# A nanobody against the helix and strand of KaiB

One valine in KaiB, a bacterial circadian clock protein, stands out at this site: it sits on an exposed strand and offers its backbone to successive residues of the nanobody's CDR3. Beside that strand runs a helix bearing both hydrophobic and polar side chains.

KaiB target: MRRKASAPRDRPRGEQKWDFRLYVAGQTARSIAAVQNLNRICEEYAAVGCKIRVIDVMKCPQVAAGEQIVALPTLVLRVPGGPSRRVIGDLSNTEKVLTGLRLRP

Starting nanobody: QVQLVESGGGLVQAGGSLRLSCAASGFTENVLNMHWYRQAPGKEREWVAAIELTGNPTHYADSVKGRFTISRDNAKNTVYLQMNSLKPEDTAVYYCNVVTFELNAEIKRYWGQGTQVTVSS

Predicted structure:
């Protein structure tokens, strides 16, 4: 797909929807920024689209422990058949996010 | 009941202007972003512009930068797209898209029914 204001292009067969979980410390400005940044990345770069679930670890700290979340916000990309990939922070640097999750070709 | 109603489309000569509106109602979730998309005949839907709720940052597709302006009126819960210097290539059905978020849920996306913009040469 094109690098910026991209519309969906002719998509490779078998490409999967990106499956994200975003772990946050309640509904704060930092949490909202991370959600906004993630959604923008999905709209611009995810050829088949994204599933984004926002998880508030302040209501259930055991969720953070079970996922080995050591800082917030943390973005987790679920990878079928493999280990999850993750990026910490408010996701403001799109290239760092895409590179860190190995979502660039 | 969630509703997104676009209006302001029509026929305009090249070089002209239109202002689209998207009136949003019935949301109980936090509105995260509002977008305009467009779909020309025989083409896939493409993103045009976005306005983020926090801080009101705006973003534009390269094809419309400098010509289109997205804005919002919180009192009316309405998003606008001011379209200047219109070209025949801007002819499309324009759709409002609202992204909402709640903690411990998936992000939700809502679409309007669209408004036709036709730019004649």
């Amino acid at each position: 797909m094109r690098r910026k204001a991209s519309a969906p292009r002719d998509r490779p067969r078998g490409e999967q929807k990106w499956d994200f979980r975003l772990y946050v410390a309640g509904q704060t400005a930092r949490s909202i920024a991370a959600v906004q940044n993630l959604n923008r990345i999905c709209e611009e770069y995810a050829a088949v689209g994204c599933k984004i679930r926002v998880i508030d670890v302040m209501k259930c700290p055991q969720v953070a422990a079970g996922e080995q979340i050591v800082a917030l916000p943390t973005l987790v990309l679920r990878v079928p058949g493999g280990p999850s990939r993750r990026v910490i922070g408010d996701l403001s640097n799109t290239e760092k996010v895409l590179t860190g999750l190995r979502l660039r070709p | 009941q969630v509703q997104l109603v676009e209006s302001g489309g029509g026929l305009v000569q090249a070089g002209g202007s239109l202002r689209l509106s998207c009136a949003a109602s019935g949301f109980t979730e936090n509105v995260l972003n509002m977008h305009w998309y467009r779909q020309a005949p025989g083409k896939e839907r493409e993103w045009v512009a976005a306005i983020e709720l926090t801080g009101n940052p705006t973003h534009y597709a390269d094809s419309v930068k400098g010509r289109f302006t997205i804005s919002r009126d919180n009192a009316k819960n309405t998003v606008y797209l001011q379209m200047n210097s219109l070209k025949p290539e801007d002819t499309a059905v324009y759709y409002c898209n609202v992204v909402t978020f709640e903690l411990n849920a998936e992000i939700k996306r809502y679409w309007g029914q669209g408004t036709q913009v036709t730019v004649s040469s």

Every structure and binding verdict here comes from computation, not experiment. Numbering runs sequentially along each chain, without an antibody scheme.

At the start, binder residues 104–107 lie along the target strand, hydrogen-bonding to the backbone of I52, V54 (that valine) and D56. Binder L32 and F101 rest against the target helix, while binder E52, E106 and R109 form salt bridges with target R40, K51 and E43, respectively. All mutations are in the binder, and each variant is built on the best design so far, the incumbent.

## L32A + N33L + L103Y

Relative to the starting design, this variant is predicted to be a far poorer binder. It has no reliable pose, so only the old contacts can guide us. Alanine would remove much of the CDR1 side chain that covers target V35 and Q36, but the other mutations could equally be responsible.

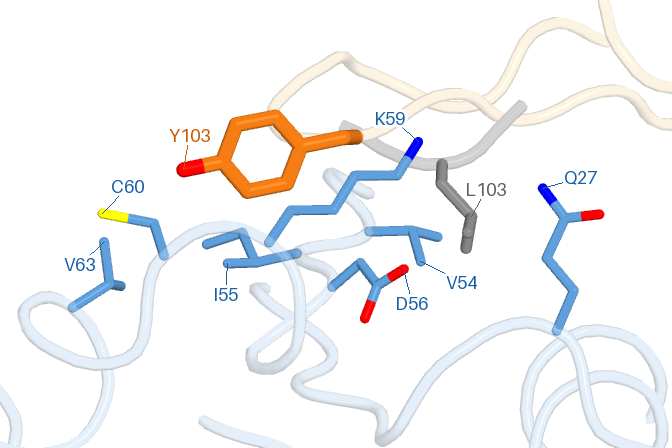
L103Y near target Q27, V54 and D56, with the old side chain gray, the new one orange and target residues blue. Here and below, any dashes link polar atoms that lie close in one sampled model; the text counts only contacts that most of the models share.

## L32N + L103K + A105Q

Following these mutations, the complex shows severely impaired predicted binding and no dependable pose. Both leucines lay against the target, L103 at G26, Q27 and D56. Polar replacements plausibly cost hydrophobic contact, though A105Q also alters the paired strand.

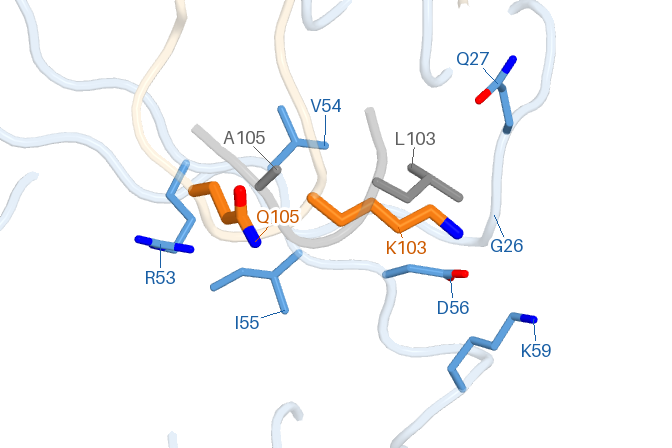
L103K + A105Q, laid onto the earlier pose, near target Q27, R53, V54 and D56.

## L53S + L103E

The computed call on this pair is strongly unfavorable, and the binder cannot be placed with confidence. L53 in CDR2 only grazed target Q36. That makes L103E the likelier culprit, since it would bring a carboxylate near target D56.

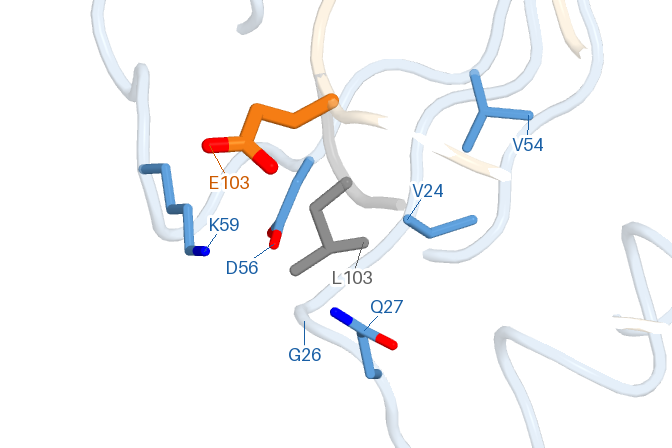
L103E near target G26, Q27 and D56.

## N33V + P57R

Against the incumbent, this pair makes a better predicted binder, and both mutations are carried forward. The contacts do not say why. Binder N33 brushed target Q36 and N39, and valine only brushes N39. In CDR2, P57 had no steady contact, and arginine now sits near target R40, a like charge.

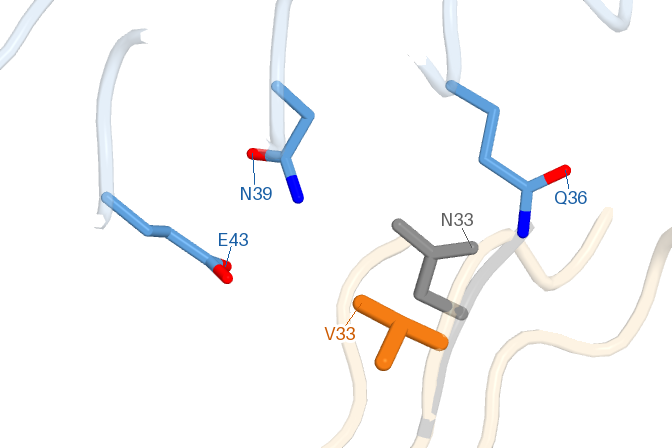
N33V near target Q36, N39 and E43.

## A105G

With A105G, predicted binding is impaired. The backbone hydrogen bond to target V54 survives, while binder F101 trades contact with target Q27 for V54. Glycine's flexibility may make the strand costlier to order, but the contacts give no clear explanation.

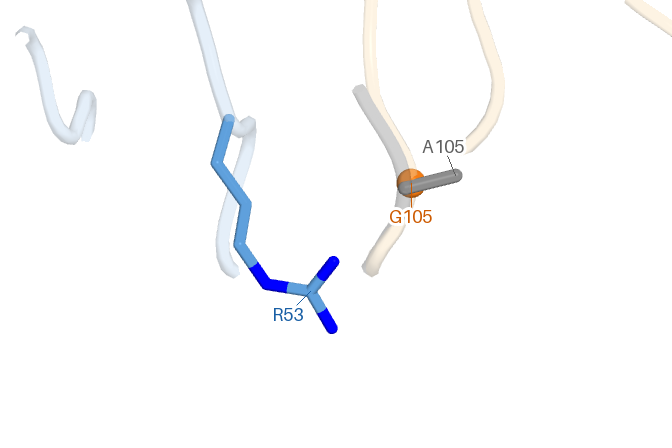
A105G beside target R53.

## L32N + A105G + R109I

The modelled verdict is strongly unfavorable, with no trustworthy pose. Isoleucine cannot reproduce R109's hydrogen bond to target N39 or its salt bridge with E43. Binder L32 is lost too, and A105G was already costly alone, so the blame cannot be apportioned.

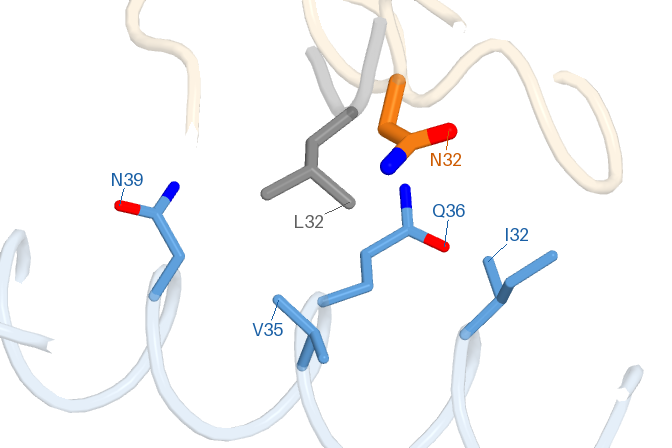
L32N, laid onto the earlier pose, near target I32, V35 and Q36.

## I107V

I107V makes the nanobody a better predicted binder and joins the incumbent. This CDR3 residue keeps its backbone hydrogen bond and side-chain contact with target I52 but no longer reaches V35. Valine is still β-branched and suits a strand. Perhaps it fits more comfortably between the target's strand and helix, though no new contact accounts for the gain.

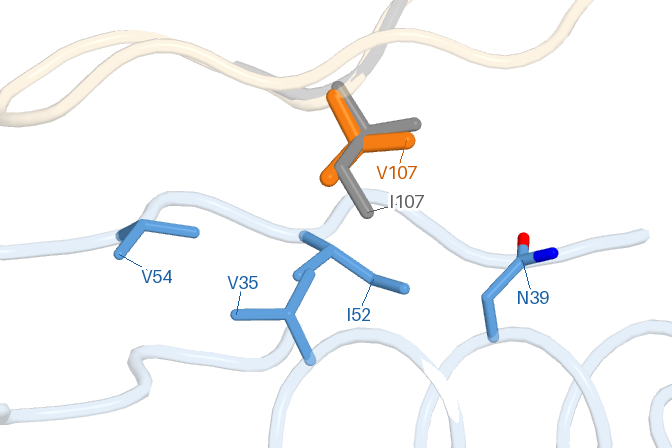
I107V among target V35, N39, I52 and V54.

## E106K

After E106K, the modelled complex binds less well. Lysine still lies across target K51 and R53, but the salt bridge to K51 is gone, and binder F101 again moves from target Q27 to V54. Placing a positive charge between basic neighbors probably explains the loss.

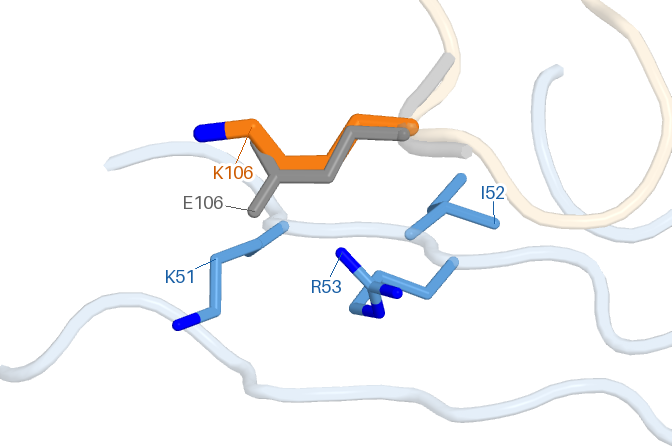
E106K beside target K51, I52 and R53.

## N30V + L103F + A105G

The computed call is favorable, and all three mutations pass into the incumbent. In CDR1, position 30 exchanges a hydrogen bond to target Q27 for hydrophobic contact with I32. Where binder L103 touched target G26, Q27 and D56, phenylalanine spreads across V24, Q27, S31, I32, V54 and D56, bridging helix and strand. Binder G105 keeps its backbone bond, and F101 shifts from target Q27 to V54.

The broader aromatic contact is an appealing explanation, but nothing isolates it. Since A105G hurt alone, it may be a passenger or may behave differently beside the new ring.

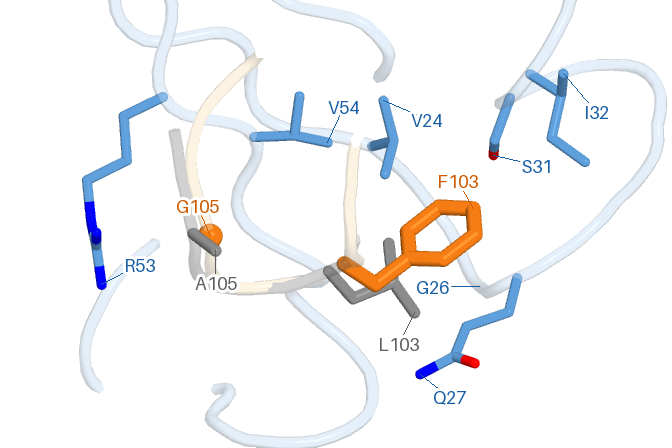
L103F + A105G near target V24, Q27, S31, I32 and V54.

## L32Y + V33L + R109K

Compared with the incumbent, this is a much poorer predicted binder, and its pose is unresolved. Larger side chains may crowd target V35 and Q36, where binder L32 and V33 fitted. Lysine keeps R109's charge but may miss its joint hold on target N39 and E43.

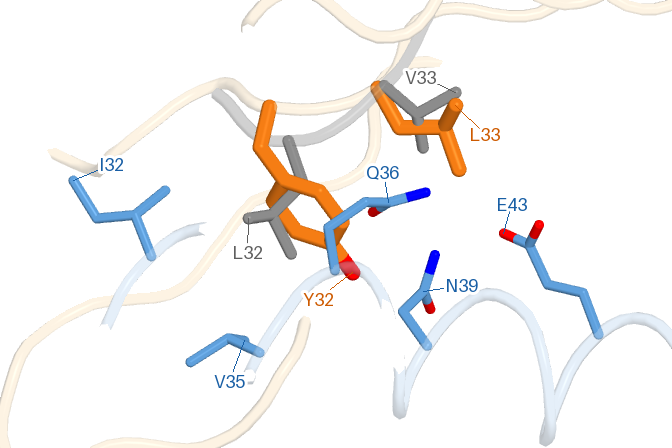
L32Y + V33L, laid onto the earlier pose, near target V35, Q36 and N39.

## V33S + F101W + F103L

These mutations sharply impair predicted binding, and the pose shifts. Tryptophan keeps F101's contacts and extends to target V24, Q27 and S31, ground that binder F103 had covered. Leucine at 103 merely grazes target K59, and serine at 33 lets go of target Q36. Binder N104 loses its hydrogen bonds to target V54 and D56, as does binder H35 to target E43. The bigger ring seems to gain surface at the expense of strand pairing, although it is not tested alone.

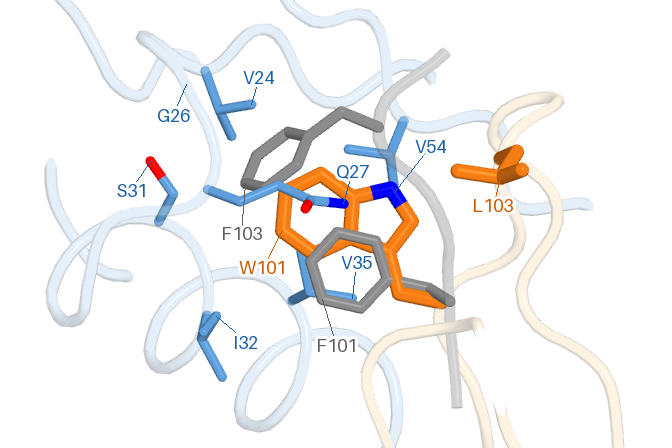
F101W + F103L near target V24, Q27, I32, V35 and V54.

## F101V + N104R

The prediction is strongly unfavorable, and no credible pose emerges. Valine is probably too short to span target I32, V35 and V54 as F101 did. Arginine could also disturb the hydrogen bonds that N104 made with target R53, V54 and D56.

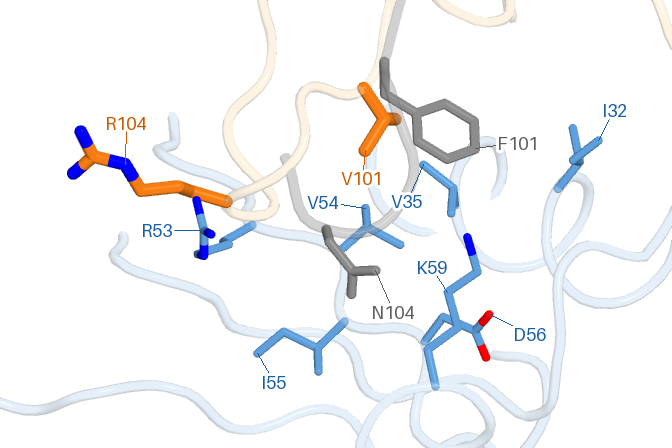
F101V + N104R, laid onto the earlier pose, near target I32, V35, V54 and D56.

## F103E + V107Y

This pair yields a far weaker predicted binder, without a settled pose. Glutamate would put charge on the largely hydrophobic patch under F103, close to target D56. Tyrosine may be too bulky beside target I52, where trimming isoleucine to valine helped.

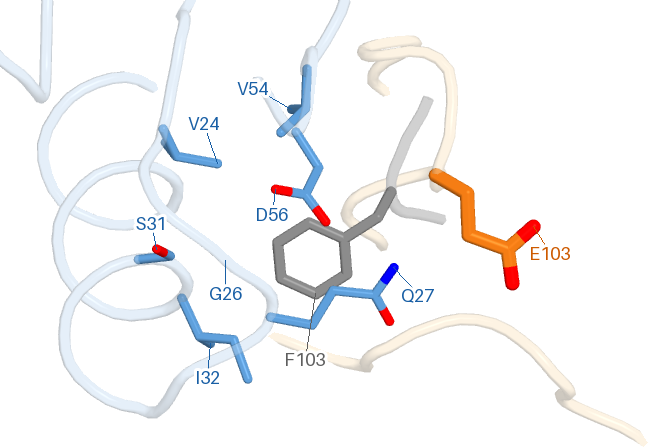
F103E, laid onto the earlier pose, near target V24, I32, V54 and D56.

## E102D

Following E102D, predicted binding is essentially unchanged, and the incumbent stays. Either acid makes only glancing contact with target V54, so shortening this CDR3 side chain presumably has little to disturb.

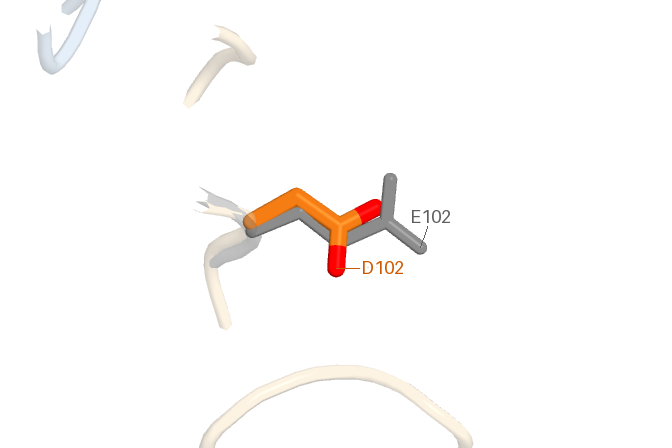
E102D, with no target residue close enough to be drawn.

## F101G + G105E

The computed verdict is heavily unfavorable, with the pose left uncertain. Glycine removes the ring that covered target I32, V35 and V54. Glutamate adds bulk and charge where the binder backbone pairs with target V54. Either could be damaging.

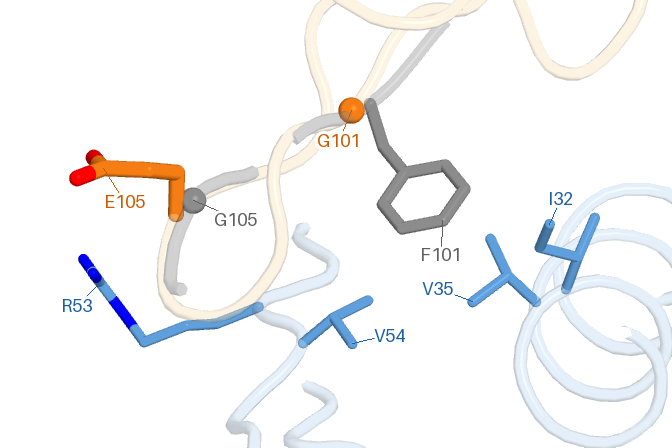
F101G + G105E, laid onto the earlier pose, near target I32, V35, R53 and V54.

## F101Y

Relative to the incumbent, F101Y makes a much poorer predicted binder. Tyrosine still touches target V35 and V54 but loses I32. Binder V30 and F103 lose target I32 as well, and the salt bridge from binder E52 to target R40 breaks. The added hydroxyl apparently fits badly in this hydrophobic cluster and displaces its neighbors.

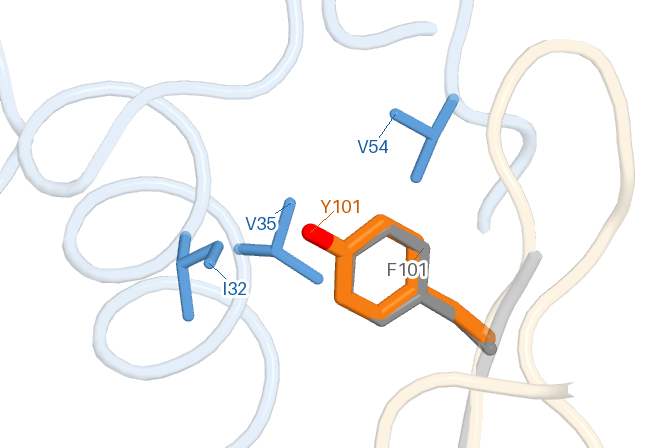
F101Y among target I32, V35 and V54.

## What KaiB asks of a binder

The best design carries N30V + N33V + P57R + L103F + A105G + I107V. It has a confidently modelled interface and is predicted to bind far better than the start.

Final nanobody: QVQLVESGGGLVQAGGSLRLSCAASGFTEVVLVMHWYRQAPGKEREWVAAIELTGNRTHYADSVKGRFTISRDNAKNTVYLQMNSLKPEDTAVYYCNVVTFEFNGEVKRYWGQGTQVTVSS

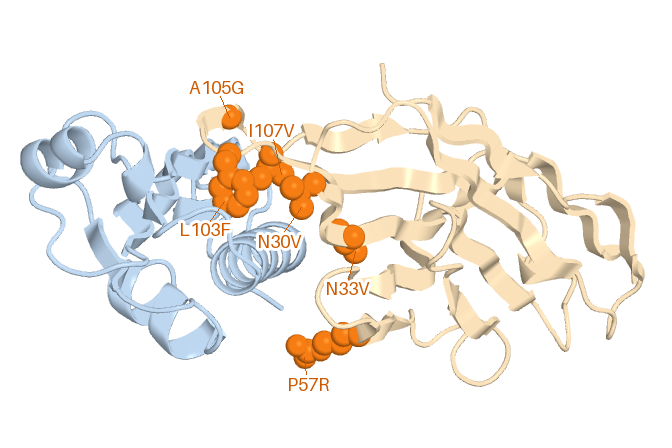
The final complex, with KaiB pale blue, the nanobody pale orange and side chains that differ from the start as orange spheres.

The predictions favor a CDR3 that pairs with the target backbone at I52 and V54, with asparagine at binder 104 and a compact valine at 107. They favor phenylalanines at binder 101 and 103 over the surface formed by target V24, I32, V35 and V54, flanked by binder V30, L32 and V33 along the helix. Around this core, the favored charges are complementary: acids at binder 52 and 106 for target R40 and K51, and arginine at 109 for target E43.

The clearest things to avoid, from single mutations, are a hydroxyl on the ring at 101 and a positive charge at 106. Charge at 103, bulk at 107 and any replacement of binder L32 also accompany large predicted losses, but only in combinations. Glycine at 105 is no proven asset, and position 102 accepts either acid.